Designing an antibody against CutA

The target is CutA, a cation tolerance protein from Actinomycetes, or possibly one domain of it. The site combines two helices, an adjoining loop and nearby strands.

Target sequence: MTVHLVVTTATPDRKSGEQLAGSAVAARLAGTAQVVGPITSFFRHLGESGQGEEFNVTFKTTDARYAELEAHIIANHPWNKPEVTAVELVRGSADYLAWAEESTRRD

Starting antibody Fv: VH: QVQLQESGPGLVKPSETLSLTCTVSGYSIKDSLLWGWIRQPPGKGLEWIGSIVLNVLAVYNPSLKTRVTISVDTSKNQFSLKLSSVTAADTAVYYCARRERLGSGARSRNRKRFDIWGQGTMVTVSS VL: QSALTQPPSASGSPGQSVTISCTGTSSDIGENNYLSWYQQHPGKAPKLMIYEDSKRPSGVPDRFSGSKSGNTASLTVSGLQAEDEADYYCSSHLPGARVVFGGGTKLTVL

Co-folded model of the target and the binder:
């Protein structure tokens, strides 16, 4: 049974989020990706509390492609050590899940 | 100090596979973001061949993608290039290089550059 | 065929300034892609001179400067010295971890 994941990162601007989303889908590392924002992020940076406008980018993929998707996001991300995290989809419609699995299959 | 050294046969026959290894010393290969292969035909410019990212994701120049494989052997601290079906056009100096991700903070900018290169090795494709 | 266009040659006299251009499509060199410049002396590996459009690695003299505007990047070498005679390549880091290089510019110090 294929394990489906929602992978999440955040970017400092919409354009970098769109570049990550588009390139991941084009490389078949994700079936879909979405850019949501602006969001207000709260974090620590260089030892201090910080706050800023960011964009959330989500990717629908499978566990078989996760390591490559993670590498892709990190390599192309504007930040040095970006958030890249995943949650498992415990259910989904059968036609969507079948399509998502095919859309992320290696060439 | 980090050093990269290319190795492999200097002469390859047409239609055969060019095979090179880059040995990394003074640094663990799994700690860097990206390891790349670049070539330079005699008297011509630099051409990126491909890279391997975080030891798992290989990315190739579209013009070479059907003929190229890049792989990593972390136990030997090496990464390798294979280029199949070579012709005289593949005669070049082949360099390996590192792209390091340096910075103090997570939201610091990602440093995108090839900061350390091997000395290069000449590969000639000839009968 | 390189994706980035550089003049094949440039020249200047000692003490003068020379600017080398690097031009491409918006997808290859636009505002979202970082530009690097490499210096290569004959028989040697390339050396990084500029990264992130305008930043210098430690040990690169400040007479080397870079800029990018629109789809054109520029490397300026001021106060030309004999050792600056070399080939110079621009390089763009594209989405998908792809990399392209310019065709190179041979800089001659007269």
């Amino acid at each position: 049974m294929t394990v489906h994941l929602v992978v999440t990162t955040a970017t400092p601007d919409r354009k970098s989020g769109e570049q990550l989303a588009g390139s991941a889908v084009a490389a078949r590392l994700a079936g879909t990706a979405q850019v949501v924002g602006p969001i207000t992020s709260f974090f620590r940076h260089l030892g201090e509390s910080g706050q800023g406008e960011e964009f959330n980018v989500t990717f629908k993929t499978t566990d078989a492609r996760y390591a490559e998707l993670e590498a892709h996001i990190i390599a192309n991300h504007p930040w040095n050590k970006p958030e890249v995290t995943a949650v498992e989809l415990v259910r989904g419609s059968a036609d969507y899940l079948a399509w998502a699995e095919e859309s992320t299959r290696r060439d | 100090q980090v050093q990269l050294q290319e190795s492999g046969p200097g002469l390859v026959k047409p239609s055969e596979t060019l095979s090179l290894t880059c040995t990394v010393s003074g640094y663990s290969i799994k700690d860097s973001l990206l390891w790349g292969w670049i070539r330079q035909p005699p008297g011509k410019g630099l051409e990126w061949i491909g890279s391997i990212v975080l030891n798992v994701l290989a990315v190739y120049n579209p013009s070479l993608k059907t003929r190229v494989t890049i792989s990593v052997d972390t136990s030997k601290n090496q990464f390798s290039l294979k280029l199949s079906s070579v012709t005289a056009a593949d005669t070049a100096v082949y360099y390996c290089a590192r792209r390091e991700r340096l910075g103090s903070g997570a939201r610091s900018r990602n440093r995108k550059r090839f900061d350390i290169w091997g000395q290069g090795t000449m590969v000639t494709v000839s009968s | 065929q390189s994706a980035l266009t550089q003049p094949p040659s440039a020249s200047g006299s000692p003490g003068q300034s020379v600017t080398i251009s690097c031009t491409g499509t918006s997808s290859d060199i636009g505002e979202n892609n970082y530009l690097s410049w490499y210096q290569q002396h004959p028989g040697k590996a390339p050396k990084l001179m500029i990264y992130e459009d305008s930043k210098r690695p430690s040990g690169v003299p400040d007479r080397f400067s870079g800029s990018k505007s629109g789809n054109t990047a520029s490397l300026t070498v001021s106060g030309l010295q004999a050792e600056d005679e070399a080939d110079y390549y621009c390089s763009s880091h594209l989405p998908g971890a792809r990399v392209v290089f310019g065709g190179g510019t041979k800089l001659t110090v007269l």

Numbering runs sequentially along each chain. Antibody residues are marked VH or VL, and all others belong to the target. Every structure and outcome here is a computer prediction, with no binding measurements behind it.

What happens with VH Leu33 to Arg, VH Ala106 to Ile, VH Arg107 to Lys and VH Ser108 to Thr? VH Leu33 rests on target Ile74 and Ala75. VH Ala106 pairs backbones with Asn80 and Lys81, and VH Ser108 with Asn80. VH Arg107 lies against Phe43 and Trp79 and forms a salt bridge with Glu54.

Result: The candidate comes out behind in the prediction, with no reliable placement on the target. Lysine keeps the charge but lacks arginine's flat guanidinium group, which may matter beside aromatic rings, though any of the replacements could be responsible.

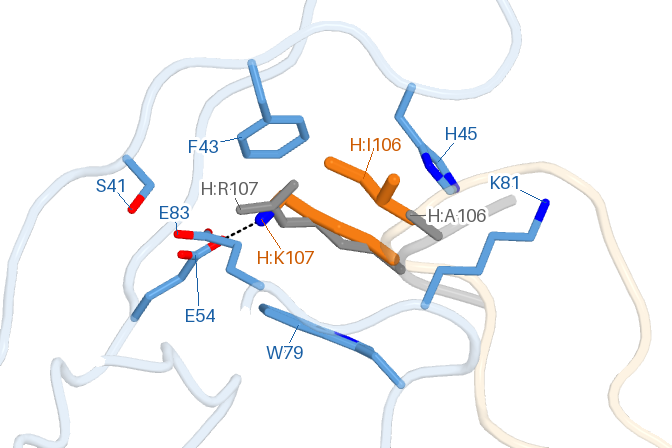
VH Arg107 to Lys and VH Ala106 to Ile near target Phe43, Glu54, Trp79 and Lys81, with old side chains gray, new ones orange and target residues blue. Dashes in these pictures mark polar contacts in a single prediction; the text follows the consensus of the predictions, so the two can differ.

What does VH Val56 to Gly do? The valine only grazes target Ala67, Glu68 and Ala71.

Result: This single replacement is predicted to impair binding severely, and the pose becomes uncertain. Such light contacts do not explain the loss; glycine may make CDR-H2 too flexible.

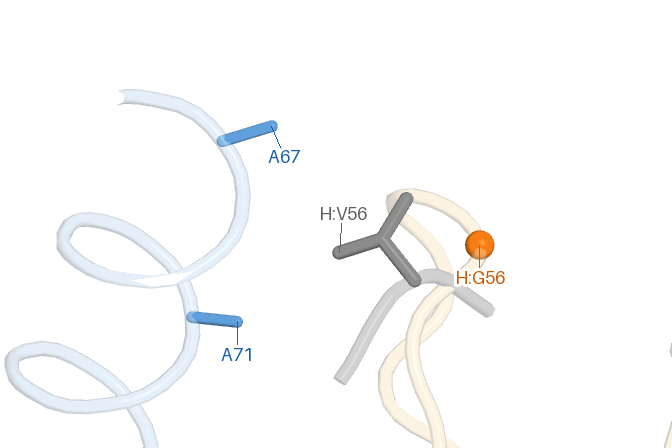
VH Val56 to Gly beside target Ala67 and Ala71.

How do VH Leu57 to Ser, VH Arg101 to Gln, VL Asn32 to Asp and VL Pro95 to Ala fare together? VH Leu57 covers target Glu68, Ala71 and His72, and VH Arg101 hydrogen-bonds to the Asn80 backbone. VL Asn32 touches Lys15, and VL Pro95 touches Gln19.

Result: The candidate falls far behind in the prediction, without a dependable pose. Serine and alanine offer less nonpolar surface to the helices, one possible cause.

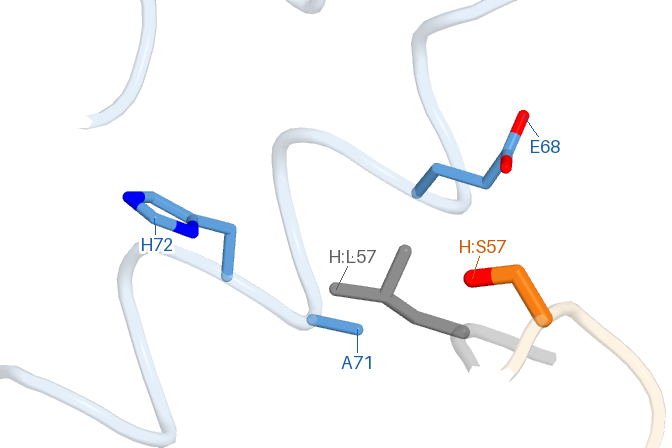
VH Leu57 to Ser, overlaid on the earlier pose, with target Glu68, Ala71 and His72.

What follows from VH Arg107 to Glu, VH Ser108 to Thr, VH Arg109 to Lys and VL Ala97 to Thr? VH Arg107 pairs with target Glu54, and VH Ser108 with the Asn80 backbone. VH Arg109 brushes Pro78 through Asn80, while the VL Ala97 backbone bonds to Asn76.

Result: The set is predicted to destabilize the complex greatly, leaving no trustworthy pose. Repulsion between the new glutamate and Glu54 is a plausible contributor.

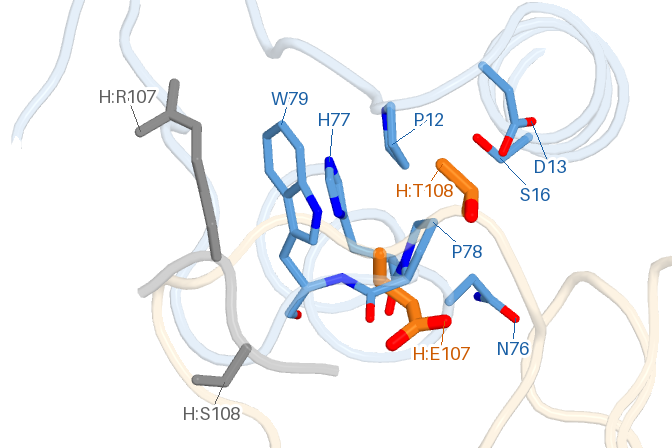
VH Arg107 to Glu and VH Ser108 to Thr, overlaid on the earlier pose, near target Asn76 through Trp79.

What about VH Leu102 to Ser with VL Ala97 to Pro? The leucine scarcely reaches target Asn80, and the alanine's backbone bonds to Asn76.

Result: The pair is predicted to improve binding and becomes the current lead. VH Ser102 makes a backbone hydrogen bond to Asn80, while VL Pro97 trades the Asn76 bond for packing against Ala75. Serine may suit the polar loop, and proline may stiffen CDR-L3, but their effects cannot be separated.

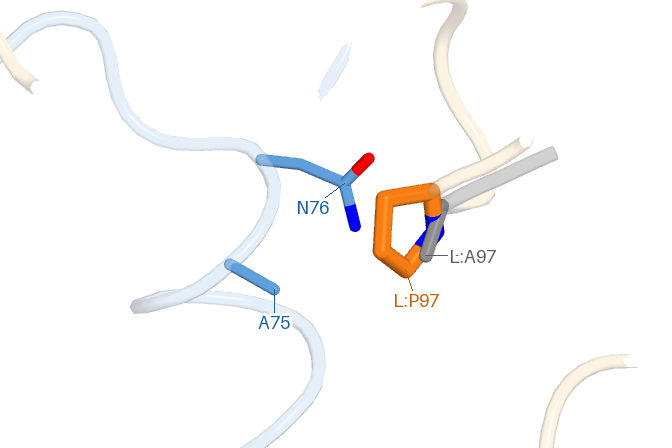
VL Ala97 to Pro beside target Ala75 and Asn76.

How does the lead respond to VH Ser102 to Phe, VH Gly103 to Ala, VH Ser104 to Thr and VL Gly96 to Ser? VH Ser102 and VH Gly103 bond through their backbones to target Asn80, as VL Gly96 does to Asn76. VH Ser104 skims Leu46, Asn80 and Lys81.

Result: This candidate comes out behind in the prediction. VH Phe102 finds no stable contact, and VH Thr104 skims only Leu46. VH Ala103 and VL Ser96 keep their bonds, and the alanine also packs against Asn80. The lost bond at VH 102 may contribute.

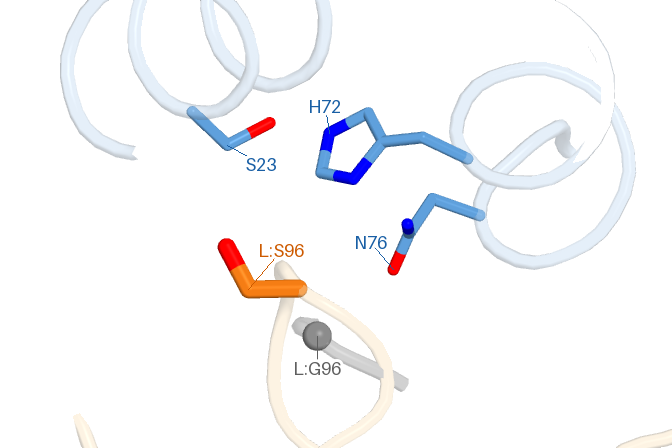
VL Gly96 to Ser near target Ser23, His72 and Asn76.

What is the effect of VL Pro95 to Ile? In the current lead, the proline makes only glancing contact with target Gln19 and Asn76.

Result: The replacement is predicted to stabilize the complex and is carried forward. Isoleucine packs against Gln19, Ser23 and Asn76, and VL Gly96 gains a backbone bond to His72, although VH Leu33 loses contact with Ile74. The branched side chain probably fills space between the helices that proline cannot reach.

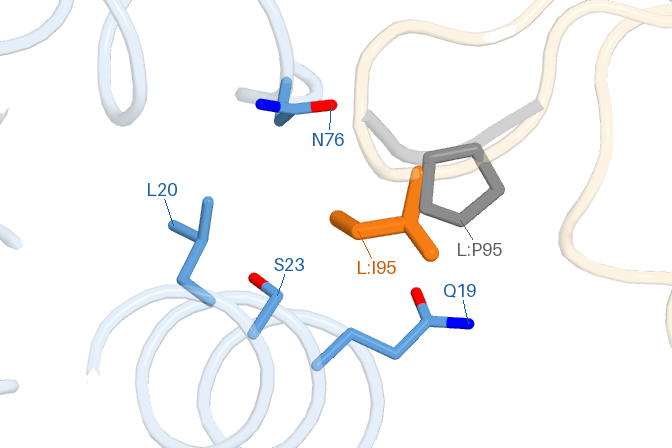
VL Pro95 to Ile among target Gln19, Leu20, Ser23 and Asn76.

What happens with VH Asn110 to Gln and VL Pro97 to Ala? The asparagine bonds to the backbone of target Ile74, His77 and Pro78 and lies against Pro78 and Trp79. The proline rests on Ala75 and Asn76.

Result: The pair is predicted to impair binding. Glutamine adds a bond to the Trp79 backbone but stops packing against Pro78, and alanine restores the backbone bond to Asn76. Elsewhere, VH Gly103 loses Asn80, VL Ile95 loses Ser23 and VL Gly96 loses His72. The losses in VL suggest that proline helps position CDR-L3.

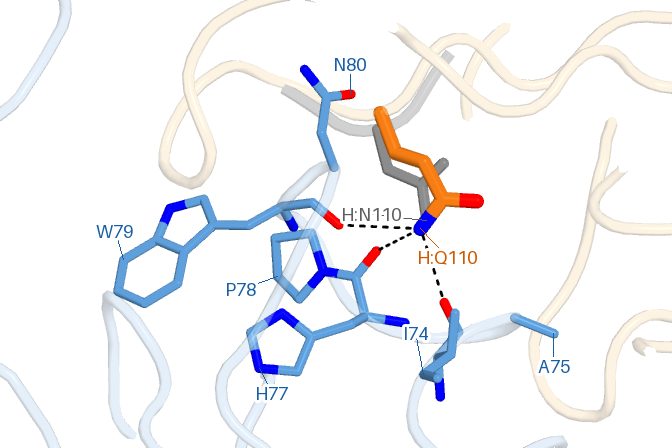
VH Asn110 to Gln beside target Ile74, His77, Pro78 and Trp79.

How do VH Arg107 to Gln and VH Asn110 to Ala fare? The arginine engages target Phe43, Glu54 and Trp79, and the asparagine bonds to the backbone of Ile74, His77 and Pro78.

Result: The prediction puts this candidate far behind, with its placement unresolved. Glutamine cannot form a salt bridge and alanine has no side-chain hydrogen bonds, so two likely anchors weaken at once.

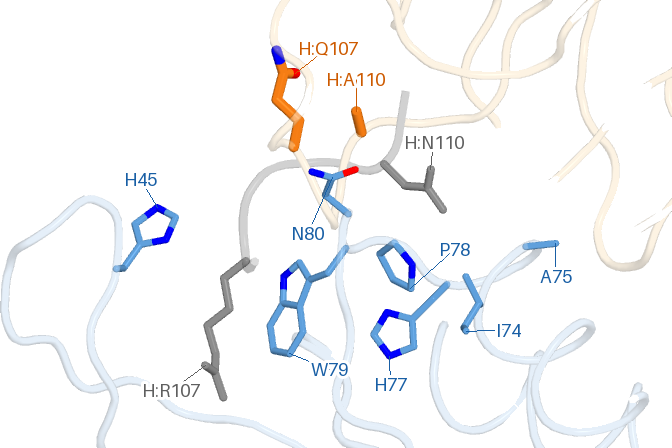
VH Asn110 to Ala and VH Arg107 to Gln, overlaid on the earlier pose, near target His45, Ile74, His77 and Trp79.

What about VH Ser102 to Val with VH Arg107 to Thr? The serine now only brushes target Asn80, while the arginine spans Phe43, Glu54 and Trp79.

Result: A large loss of binding is predicted, and no firm pose emerges. Threonine is short and uncharged, so it probably cannot take over arginine's contacts; valine's share is unknown.

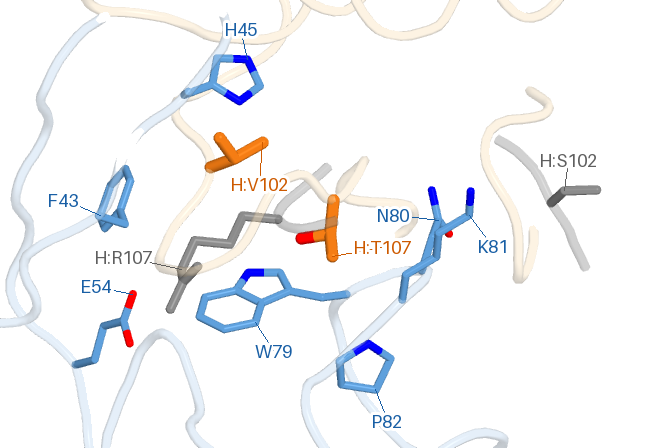
VH Arg107 to Thr and VH Ser102 to Val near target Phe43, Glu54, Trp79 and Asn80.

What follows from VH Leu33 to Phe, VH Val53 to Ala, VH Arg101 to Phe and VL Gly96 to Phe? VH Leu33 touches target Ala75, VH Val53 covers Ala71 and Ala75, and VH Arg101 grazes Asn80. The VL Gly96 backbone bonds to His72 and Asn76.

Result: These replacements are predicted to destabilize the complex sharply, and the pose is unreliable. Aromatic rings may crowd the helices, while alanine may leave a gap.

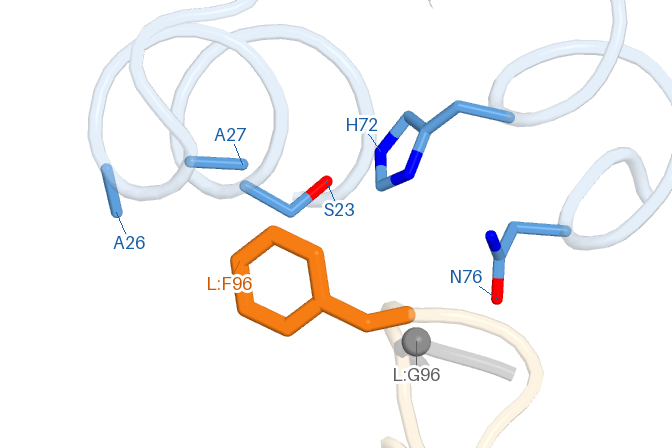
VL Gly96 to Phe near target Ser23, Ala26, Ala27, His72 and Asn76.

How does the lead respond to VH Asn110 to Thr and VL Gly96 to His? The asparagine bonds to target Ile74, His77 and Pro78, and the glycine to His72 and Asn76.

Result: The candidate comes out far behind in the prediction. Threonine keeps only the Pro78 contacts, and histidine leans on Ser23 without glycine's bonds. VL Ile95 loses Ser23, and VL Pro97 loses Asn76. Threonine seems too short to bridge the loop, and histidine may push CDR-L3 outward.

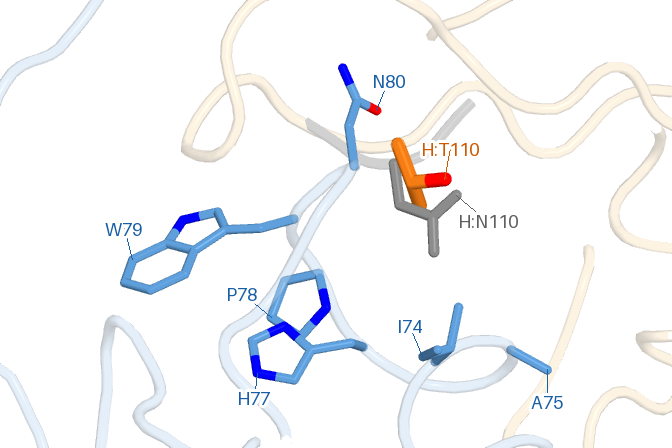
VH Asn110 to Thr beside target Ile74, His77, Pro78 and Trp79.

What happens with VH Leu33 to Glu, VH Val53 to Ile, VH Arg101 to Lys and VL Gly96 to Ile? VH Leu33 and VH Val53 meet target Ala75, the valine also touching Ala71. VH Arg101 skims Asn80, and VL Gly96 bonds to His72 and Asn76.

Result: The set is predicted to impair binding greatly. VH Ile53 and VH Lys101 keep the old contacts, but VH Glu33 hardly reaches Ile74 and Ala75, and VL Ile96 merely grazes Ser23 and Asn76. Packing is also lost between VH Asn110 and Pro78, VL Ile95 and Asn76, and VL Pro97 and Ala75. Charge beside a nonpolar patch and bulk in place of glycine are both plausible causes.

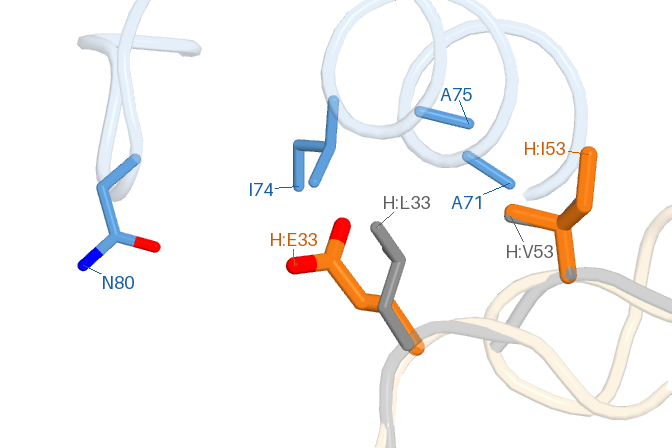
VH Val53 to Ile and VH Leu33 to Glu near target Ala71, Ile74 and Ala75.

How do VH Arg107 to Glu, VH Ser108 to Ile, VH Arg109 to Trp and VL Ile95 to Pro fare? VH Arg107 engages target Phe43, Glu54 and Trp79, VH Ser108 pairs backbones with Asn80, and VH Arg109 brushes Pro78 and Asn80. VL Ile95 contacts Gln19, Ser23 and Asn76.

Result: The candidate drops far behind in the prediction, with no credible pose. It reverses the charge facing Glu54 and undoes a favorable VL replacement, and both probably contribute.

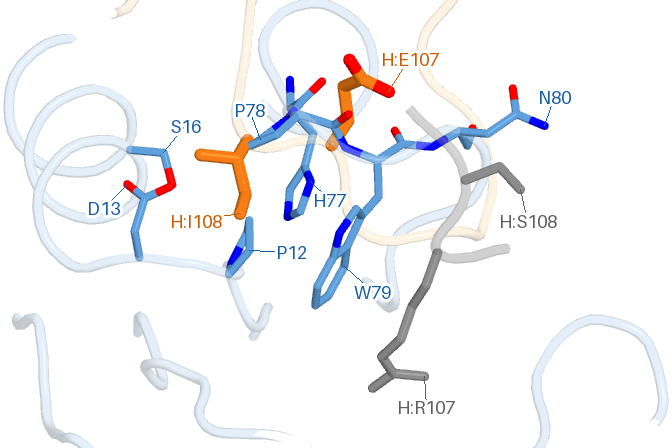
VH Arg107 to Glu and VH Ser108 to Ile, overlaid on the earlier pose, near target His77 through Asn80.

What follows from VH Leu54 to Arg, VH Arg101 to Lys, VH Asn110 to Gln and VL His93 to Phe? VH Leu54 rests on target Ala71 and Ile74, VH Arg101 grazes Asn80, and VH Asn110 bonds to Ile74, His77 and Pro78. VL His93 has no lasting target contact.

Result: The set is predicted to improve binding and becomes the current lead. VH Arg54 preserves the packing and adds a salt bridge to Glu70, while VH Gln110 adds a bond to the Trp79 backbone but stops packing against Pro78. Neither VH Lys101 nor VL Phe93 holds a target contact. VH Lys112 gains a bond to the His77 backbone, and VL Asn32 loses Lys15. Arginine's nonpolar stem and charged tip seem well suited here, but no replacement is isolated, and VH Gln110 also appears in a candidate that falls behind.

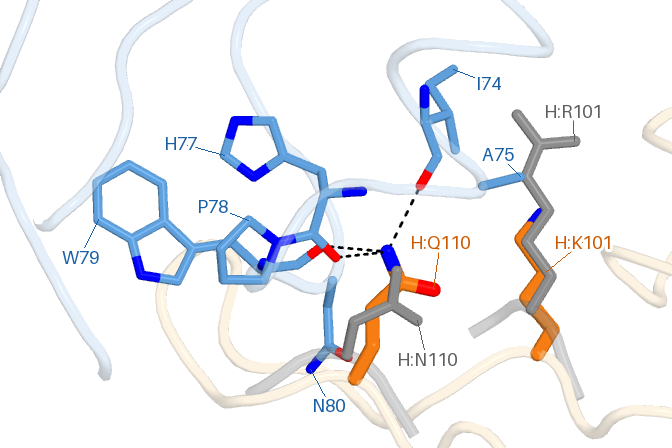
VH Asn110 to Gln and VH Arg101 to Lys near target Ile74, His77, Trp79 and Asn80.

This lead is the best design overall and comes out far ahead of the start in the prediction, with a confidently modelled interface. It carries VH Arg54, Lys101, Ser102 and Gln110, and VL Phe93, Ile95 and Pro97.

Final sequence: VH: QVQLQESGPGLVKPSETLSLTCTVSGYSIKDSLLWGWIRQPPGKGLEWIGSIVRNVLAVYNPSLKTRVTISVDTSKNQFSLKLSSVTAADTAVYYCARREKSGSGARSRQRKRFDIWGQGTMVTVSS VL: QSALTQPPSASGSPGQSVTISCTGTSSDIGENNYLSWYQQHPGKAPKLMIYEDSKRPSGVPDRFSGSKSGNTASLTVSGLQAEDEADYYCSSFLIGPRVVFGGGTKLTVL

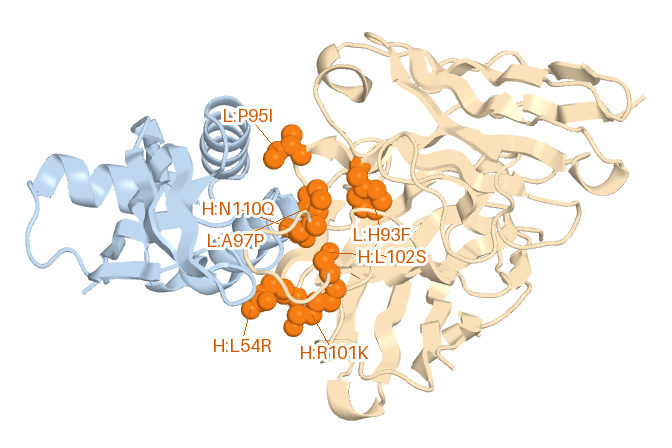
The whole final complex, with the target pale blue, the antibody pale orange and side chains that differ from the start as orange spheres.

What does this target want from a binder? On the helix face around Ala71, Ile74 and Ala75, the predictions favor aliphatic side chains at VH 33, 53, 56 and 57, and accommodate an arginine at VH 54 reaching Glu70. Along the loop from His77 to Lys81, they favor backbone hydrogen bonds from CDR-H3, small residues at VH 102 to 106 and 108, and an amide side chain at VH 110. Arginine at VH 107 suits Phe43, Trp79 and Glu54: every candidate replacing it falls behind, though always with other replacements present. Around Gln19, His72 and Asn76, the favored VL pattern is Ile95, Gly96 and Pro97.

The predictions disfavor glycine at VH 56 and, less certainly, acidic residues at VH 33 or 107, a shortened side chain at VH 110 and bulk at VL 96. Only the preferences at VH 56 and VL 95 rest on replacements made alone.